Substitutions in a minibinder for a TonB C-terminal domain-containing protein

The starting design is an 89-residue helical minibinder aimed at a TonB C-terminal domain-containing protein from Apibacter adventoris. All structures and effects on binding described here come from computer prediction, not from laboratory measurement.

Target sequence: MKKLFILFLSLVSIPLFCQEKDTLLALPAAPNVINENTIFDGNTEVEAQYFEGIAALKNFFAKYIKYPETAINKGTEGRFLIKFVVEKDGTISNPTIIDDIGDGCGEEAIKVVKLTSGKWKAAQVNGMPVRSVYRFPVFFRIPTEPQLKPKRKSKKMH

Starting binder sequence: MSLSKKEAGEAFLDLLDEVGEKGLSSEEFYKKAKEILRNYYKDDEDFDFEELENNEDDFKEAVFYLLALEYKEQKGHYGFYAFFFEEEQ

Modelled complex:
Amino acid sequence: MKKLFILFLSLVSIPLFCQEKDTLLALPAAPNVINENTIFDGNTEVEAQYFEGIAALKNFFAKYIKYPETAINKGTEGRFLIKFVVEKDGTISNPTIIDDIGDGCGEEAIKVVKLTSGKWKAAQVNGMPVRSVYRFPVFFRIPTEPQLKPKRKSKKMH
Amino acid sequence: MSLSKKEAGEAFLDLLDEVGEKGLSSEEFYKKAKEILRNYYKDDEDFDFEELENNEDDFKEAVFYLLALEYKEQKGHYGFYAFFFEEEQ
Repeated sequence: MKKLFILFLSLVSIPLFCQEKDTLLALPAAPNVINENTIFDGNTEVEAQYFEGIAALKNFFAKYIKYPETAINKGTEGRFLIKFVVEKDGTISNPTIIDDIGDGCGEEAIKVVKLTSGKWKAAQVNGMPVRSVYRFPVFFRIPTEPQLKPKRKSKKMH
Repeated sequence: MSLSKKEAGEAFLDLLDEVGEKGLSSEEFYKKAKEILRNYYKDDEDFDFEELENNEDDFKEAVFYLLALEYKEQKGHYGFYAFFFEEEQ
């Protein structure tokens, strides 16, 4: 499988090193030790996916997440990320919250994401399943009745 | 005639279930959601539904509000159903 990996090396002060060079940023690849414990964070040929896709994952969260009563009572709302590892066998591990909004929201998101374990397709490198990091946004928003502009009284058209 | 608040909320909950069961695209979800809201507001002569349709934030809030109210009535607690209205990433 091919990943477009563009290497660029900036040359210095040898006479006649004014040769044209690629303008792409190039870094020598550090030696990588890849083994069964390696966890990829990006740089996979196929990304990890929830089995039925992102819409199904969003719907699963919509159906099973419970807005904590403490959060409702305090008016706590916001967006945060849940980060976890998608394992080679489609299970998940090590769910953690990035920038938790508090009041039980992070704990609820962790509970719900654990219910998805076993329903993932692992990421792939060289056609082989690998362990990889997945990040998923979670939104807690308190419903409010929208304040919409009324039409002018008794106006019919325009 | 126009949908009641409860009927609109029930229709949105059914639509949410349809997304999970049939894998509706975002476009198909929005199209059906607009029809539900139009039927909810259609007898309100003092309300500019065209303005609502053209303001994505107000549209999302109206759907979210009606869905959340009915969900709480049925489940006894608020849920989490704003995903289809949030920006990706």

The binder's fifth helix and the loops flanking it lie against the target's helical residues Lys58 to Ala62 and the strand region from Phe136 to Phe139. Its fourth helix follows the target loop from Arg141 to Pro146, while binder residues between Asp46 and Asp58 meet the target's Leu148, Lys149 and Lys151. Salt bridges join binder Asp17 to target Lys63, and binder Glu61 and Glu86 to target Arg141.

Every substitution is in the binder. Each candidate is compared with its parent, the best design so far.

1. What happens with glycine in place of Asp48, arginine in place of Tyr78 and leucine in place of Phe84? Result: The candidate ranks lower, and the parent stays. In the parent, loop residue Tyr78 rests against the target's Tyr67, Ile72 and Pro143, and its backbone hydrogen-bonds to that of Tyr67. Binder Asp48 meets target Lys151, and binder Phe84 meets target Asn59. The candidate cannot be placed reliably on the target. Arginine may suit the nonpolar patch around Tyr78 poorly, but any of the substitutions could be responsible.

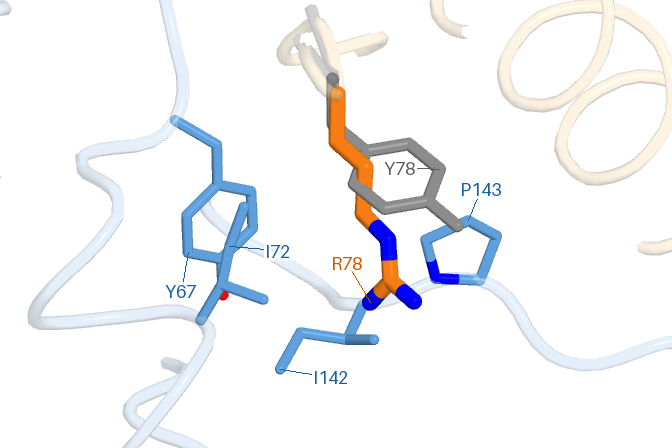
Arginine in place of Tyr78 with target Tyr67, Ile72, Ile142 and Pro143; the old side chain is gray, the new one orange and the target's residues blue. In every panel, a dashed line is a polar contact in that particular model; the text follows the consensus of the predictions, so the two can differ.

2. How does the design fare with alanine in place of both Lys42 and Phe80, each in a loop? Result: The pair is predicted to stabilize the complex and is carried forward. Position 42 has no consistent target contact either way. Phe80 touches the target's Phe61, Ile65 and Val138 to Phe140, whereas alanine keeps only Ile65. Binder Ala82 gains target Phe139, and binder Glu61 loses a hydrogen bond to target Thr144. A smaller residue may let the fifth helix settle better, though neither substitution is tested alone.

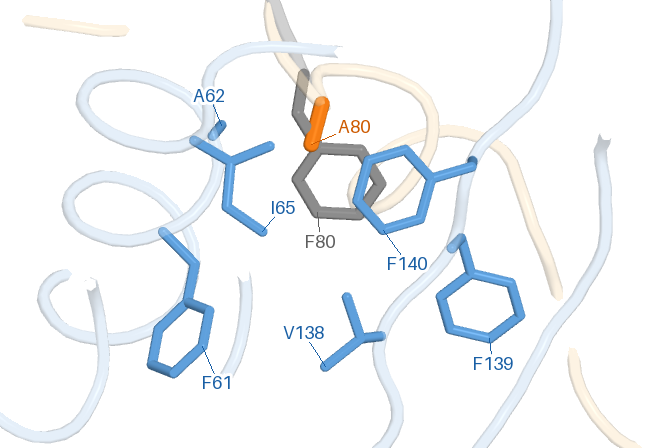
Alanine in place of Phe80, with target Phe61, Ala62, Ile65 and Val138 to Phe140.

3. What follows from leucine in place of Val19, tryptophan in place of Gly20 and threonine in place of Tyr71? Result: This combination comes out behind in the prediction and is dropped. In the parent's first helix, Val19 grazes target Ala55, and Gly20 lies near target Glu52, Ala56 and Asn59. Binder Tyr71 hydrogen-bonds to the backbone of target Lys63. No dependable binding position emerges for the candidate. Tryptophan may crowd the target helix, but its effect cannot be separated from the others.

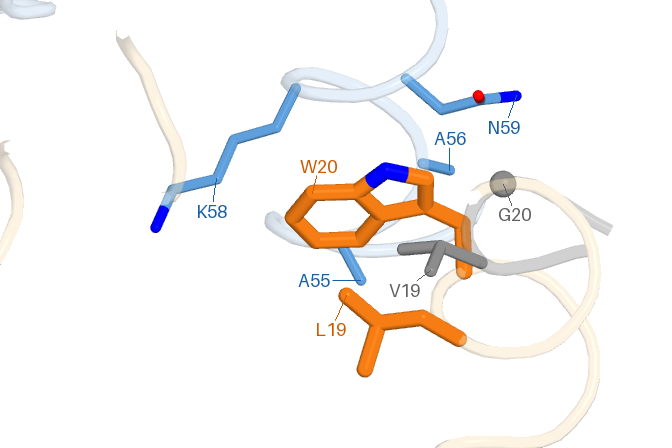
Tryptophan in place of Gly20 and leucine in place of Val19, with target Ala55, Ala56, Lys58 and Asn59.

4. What does leucine in place of Phe83 do in the fifth helix? Result: The candidate ranks higher and becomes the parent. Phenylalanine contacts the target's Phe61, Ala62, Phe136, Val138 and Phe139. Leucine keeps Phe136 and Phe139, gives up the rest and reaches Lys58. A less bulky side chain seems to fit more easily between the target's helix and strand.

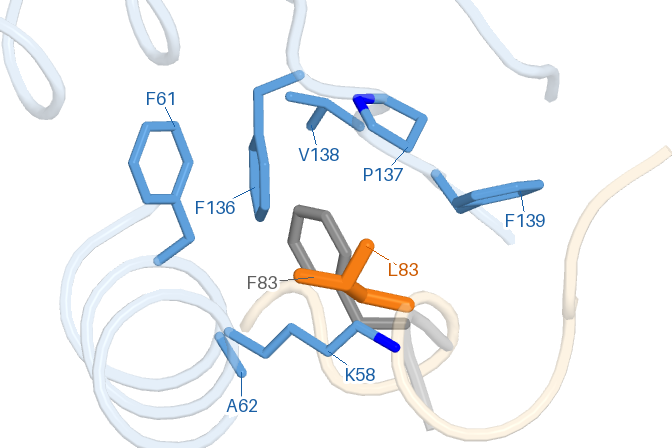
Leucine in place of Phe83, with target Lys58, Phe61, Ala62 and Phe136 to Phe139.

5. What about glutamine in place of Val19 and phenylalanine in place of His77? Result: Together they are predicted to be harmful, so neither is kept. Position 19 still only brushes target Ala55, and loop position 77 still leans on target Lys66. These unchanged contacts do not explain the decline.

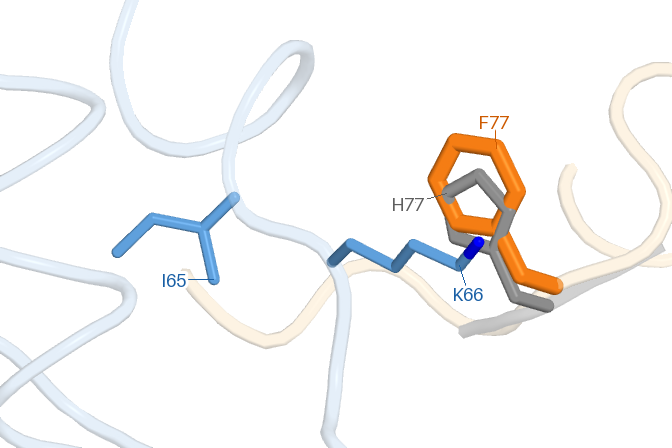
Phenylalanine in place of His77, with target Ile65 and Lys66.

6. Does serine in place of Ala68, in the fourth helix, make a difference? Result: The substitution is predicted to be helpful and joins the parent. Both residues sit against target Pro143. Serine adds a hydroxyl group while staying small, but no new hydrogen bond to the target appears, so the reason for the gain is unclear.

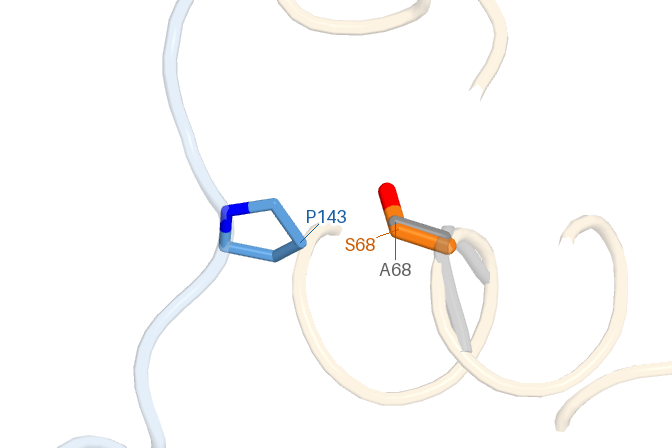
Serine in place of Ala68, with target Pro143.

7. Where do alanine in place of Gly20, histidine in place of Tyr71 and asparagine in place of Lys75 leave the design? Result: It comes out ahead in the prediction, and all three are carried forward. Glycine only skims the target helix, whereas Ala20 nestles against target Ala56 and Asn59. His71 stays against target Lys63 without tyrosine's hydrogen bond to its backbone, and position 75 has no regular contact before or after. Alanine plausibly fills a small gap and steadies the first helix, but the gain belongs to the set.

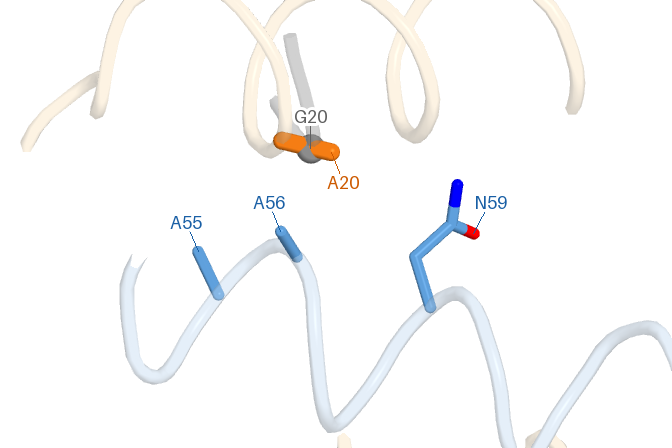
Alanine in place of Gly20, with target Ala55, Ala56 and Asn59.

8. What comes of tryptophan in place of Gly79, alanine in place of Leu83 and arginine in place of Glu86? Result: The set is predicted to destabilize the complex severely and is discarded. In the parent, Gly79 lies close to target Ala62, Ile65 and Tyr67. Leu83 contacts target Lys58, Phe136, Pro137 and Phe139, and Glu86 touches Phe139 and pairs with target Arg141. The candidate's placement is uncertain. Crowding at 79, lost packing at 83 and charge repulsion at 86 are all possible causes.

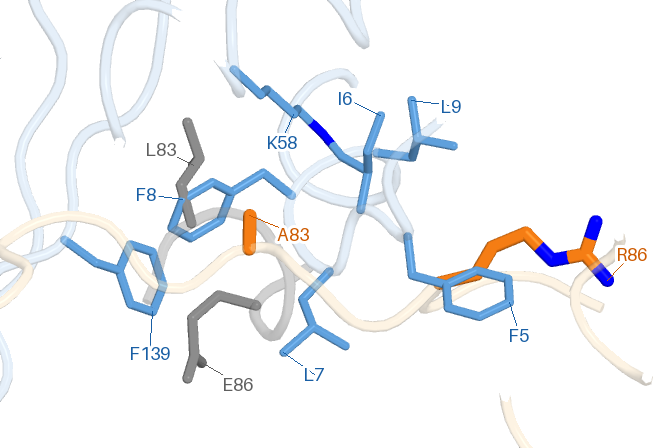
Alanine in place of Leu83 and arginine in place of Glu86, with target Phe5 to Leu9, Lys58 and Phe139.

9. What is the effect of asparagine in place of Leu83? Result: The candidate ranks about level, and the parent remains. Asparagine gives up target Lys58, Phe136 and Pro137, but touches Val138 and Phe139 and hydrogen-bonds to the Phe139 backbone. Binder Asp58 also loses target Leu148, and binder Phe84 loses target Ala62. The amide's bond to the strand may offset the lost nonpolar packing.

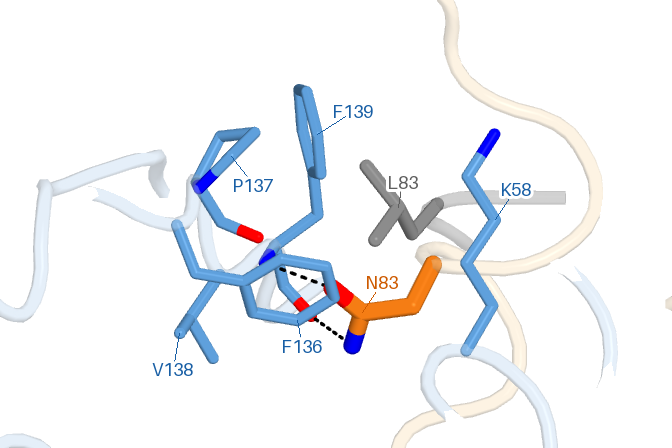
Asparagine in place of Leu83, with target Lys58 and Phe136 to Phe139.

10. How does glutamate in place of Leu69, in the fourth helix, compare? Result: It is predicted to be harmless but brings no clear gain and is not adopted. Leucine makes no lasting target contact, and glutamate just reaches target Pro143. The position appears peripheral enough to accept a charge.

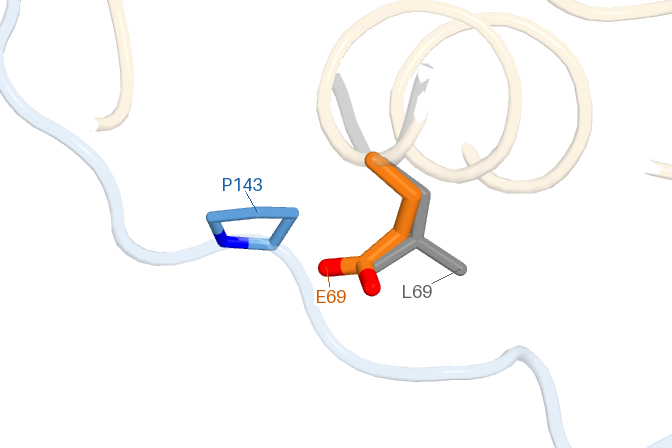
Glutamate in place of Leu69, with target Pro143.

11. What if leucine in place of Phe59 accompanies asparagine in place of Leu83? Result: The ranking hardly moves, and the parent stands. Binder position 59, in the fourth helix, has no steady hold on the target with either residue. Asn83 again bonds to the backbone of target Phe139 and touches Val138, here also Ala62, while binder Phe84 loses target Lys58 and Ala62. The exchange of packing for a hydrogen bond again looks even.

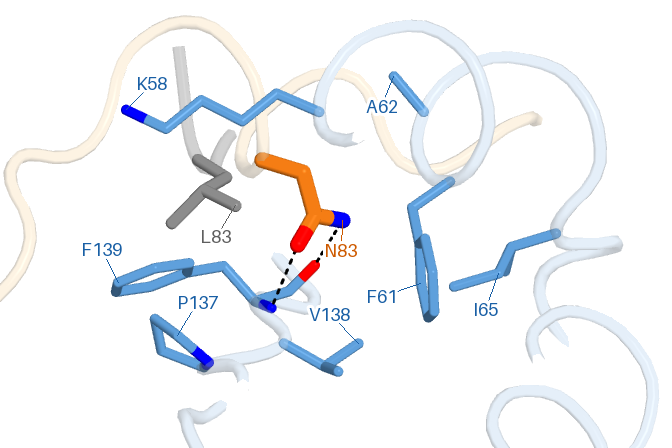
Asparagine in place of Leu83, with target Lys58, Phe61, Ala62, Ile65 and Pro137 to Phe139.

12. What do isoleucine in place of Ala62 and alanine in place of Leu67 do in the fourth helix? Result: The prediction is essentially unchanged, so neither is retained. Binder Ala62 only grazes target Pro146, while isoleucine presses against Pro146 and Leu148. However, binder Leu52 loses target Leu148, and binder Leu83 trades target Lys58 for Phe61. Position 67 stays out of regular contact. Packing seems to be redistributed without net benefit.

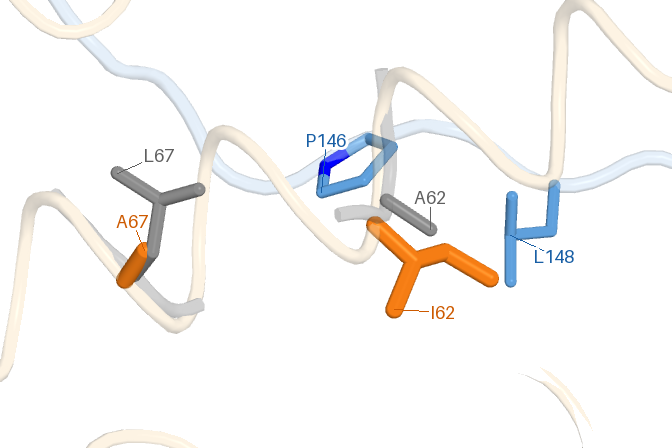
Isoleucine in place of Ala62 and alanine in place of Leu67, with target Pro146 and Leu148.

13. What happens with valine in place of Glu86, in the final loop? Result: The candidate ranks far lower and is set aside. Valine still touches target Phe139 but cannot form glutamate's salt bridge with target Arg141. Binder Leu83 also loses target Lys58. Since this substitution comes alone, it suggests that the negative charge here matters greatly.

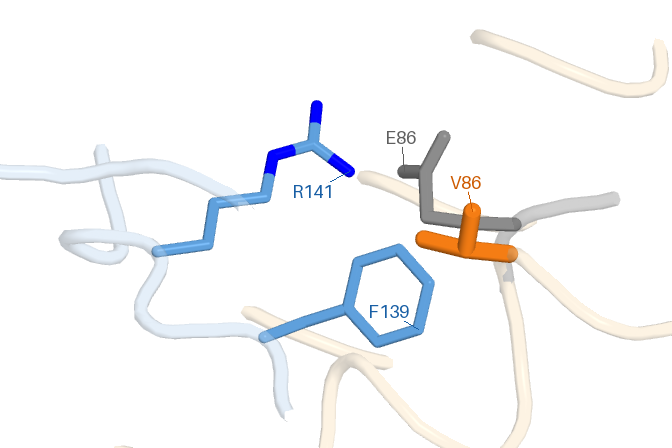
Valine in place of Glu86, with target Phe139 and Arg141.

14. How do glutamate in place of Leu69 and asparagine in place of Leu83 behave together? Result: They come out about even in the prediction, leaving the parent as it is. Glu69 lightly touches target Pro143, and Asn83 again exchanges leucine's broader packing for target Val138 and a hydrogen bond to the Phe139 backbone. Each is neutral alone, and combining them reveals no extra benefit.

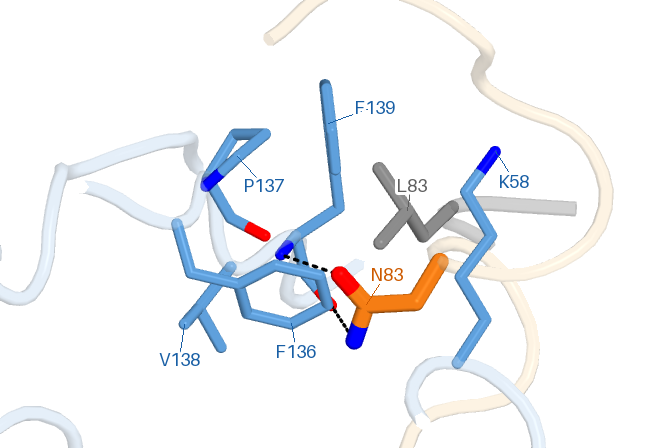
Asparagine in place of Leu83, with target Lys58 and Phe136 to Phe139.

15. What does arginine in place of Glu61 do in the fourth helix? Result: The charge reversal is predicted to be harmless, without displacing the parent. The salt bridge to target Arg141 disappears, but arginine hydrogen-bonds to target Thr144 and keeps the contact with Pro146. Binder Leu52 and Asp58 lose target Leu148. The new bond may compensate, or Glu86 may be a sufficient partner for Arg141.

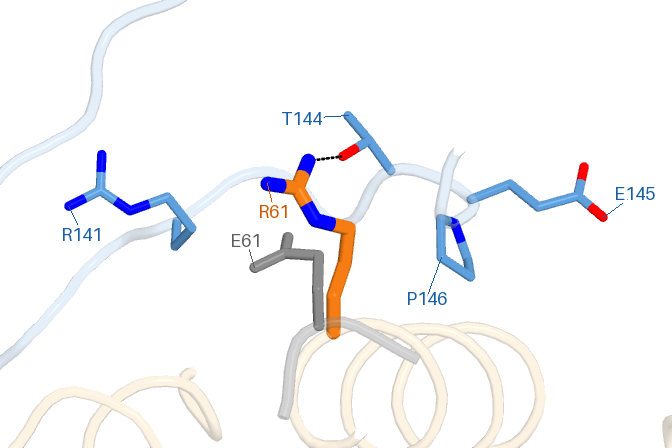
Arginine in place of Glu61, with target Arg141 and Thr144 to Pro146.

16. What follows from tyrosine in place of Gly79 and glutamate in place of Gln89, both in loops? Result: The candidate falls far behind in the prediction and is not kept. Tyr79 pushes against target Ala62 and Lys63, Glu89 loses glutamine's faint contact with target Arg79, and the binder shifts. New contacts form, including binder Tyr65 with target Glu145 and binder Ala80 with target Phe140. But binder Asp17 loses its hydrogen bond to target Asn59, binder Ala20 leaves target Ala56, and Ala80 loses its backbone bond to target Ala62. The ring probably lacks room, though Glu89 may contribute.

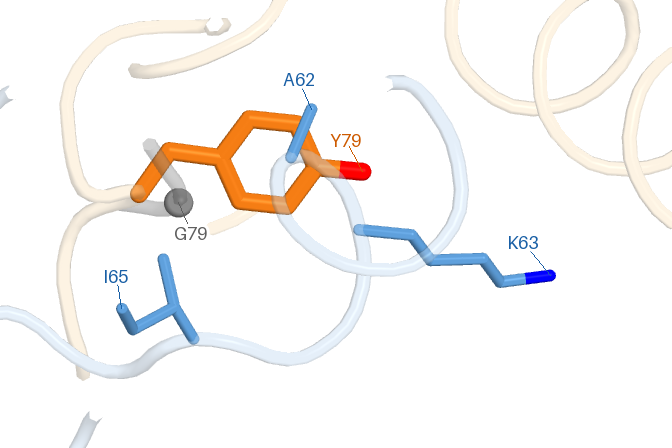
Tyrosine in place of Gly79, with target Ala62, Lys63 and Ile65.

17. How does the design fare with leucine in place of Ala20, glutamine in place of Glu45 and aspartate in place of His77? Result: The combination is predicted to destabilize the complex greatly, and the parent is retained. Leu20 keeps target Ala56 but loses Asn59, Gln45 loses a slight contact with target Lys151, and Asp77 stays against target Lys66. Backbone hydrogen bonds vanish between binder Asp46 and target Lys151, and between binder Tyr78 and target Tyr67. Each adjoins a substituted residue, suggesting disturbed loops, although no single cause is isolated.

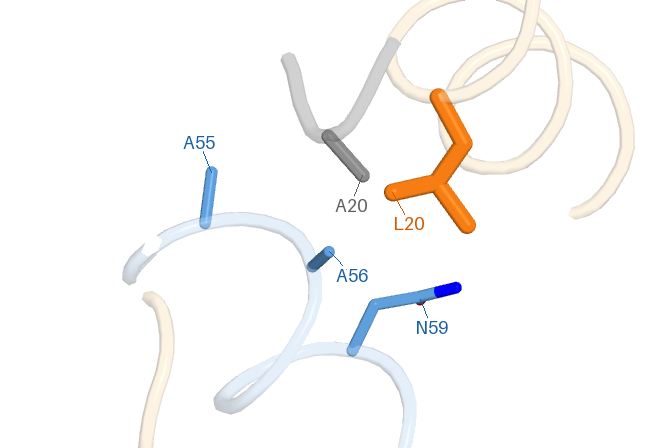
Leucine in place of Ala20, with target Ala55, Ala56 and Asn59.

The best design overall is candidate 7, which carries Ala20, Ala42, Ser68, His71, Asn75, Ala80 and Leu83. It ranks far higher than the start, and its interface is predicted with confidence.

Final binder sequence: MSLSKKEAGEAFLDLLDEVAEKGLSSEEFYKKAKEILRNYYADDEDFDFEELENNEDDFKEAVFYLLSLEHKEQNGHYGAYALFFEEEQ

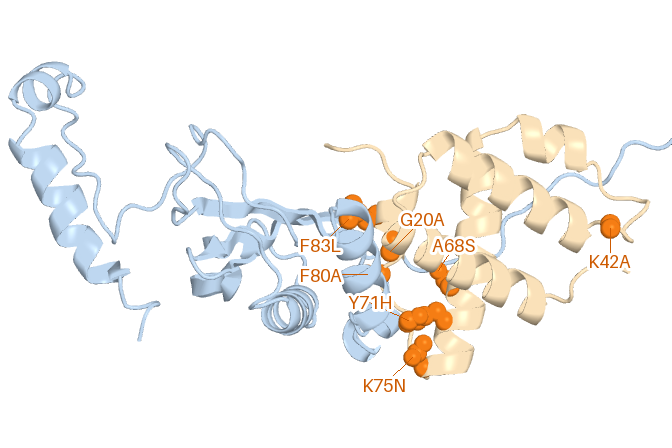
The final complex, with the target pale blue, the binder pale orange and side chains that differ from the start as orange spheres.

What does this target want from a binder? The predictions favor glutamate at binder position 86, facing target Arg141, while the salt bridge from position 61 is replaceable. Beside target Phe139, position 83 does better with leucine than phenylalanine, and asparagine serves about as well. Serine is preferred to alanine at 68, next to target Pro143. Small residues at 20, 79 and 80 appear to suit the close approach to the target helix and the loop after it, though that evidence comes from combined substitutions.

The best model also keeps binder Phe64, Tyr65 and Tyr78 around target Pro143, binder Tyr81 and Phe84 on the target helix, and binder Phe47 and Leu52 against target Leu148. The binder's acidic Asp17, Asp46 and Glu51 pair with target Lys63, Lys153 and Lys149. None of these is tested alone.

The predictions argue against removing the acid at 86 and, more tentatively, against bulk at 20 or 79, replacing His77 or Tyr78, and disturbing the backbone hydrogen bonds to target Ala62, Tyr67 and Lys151.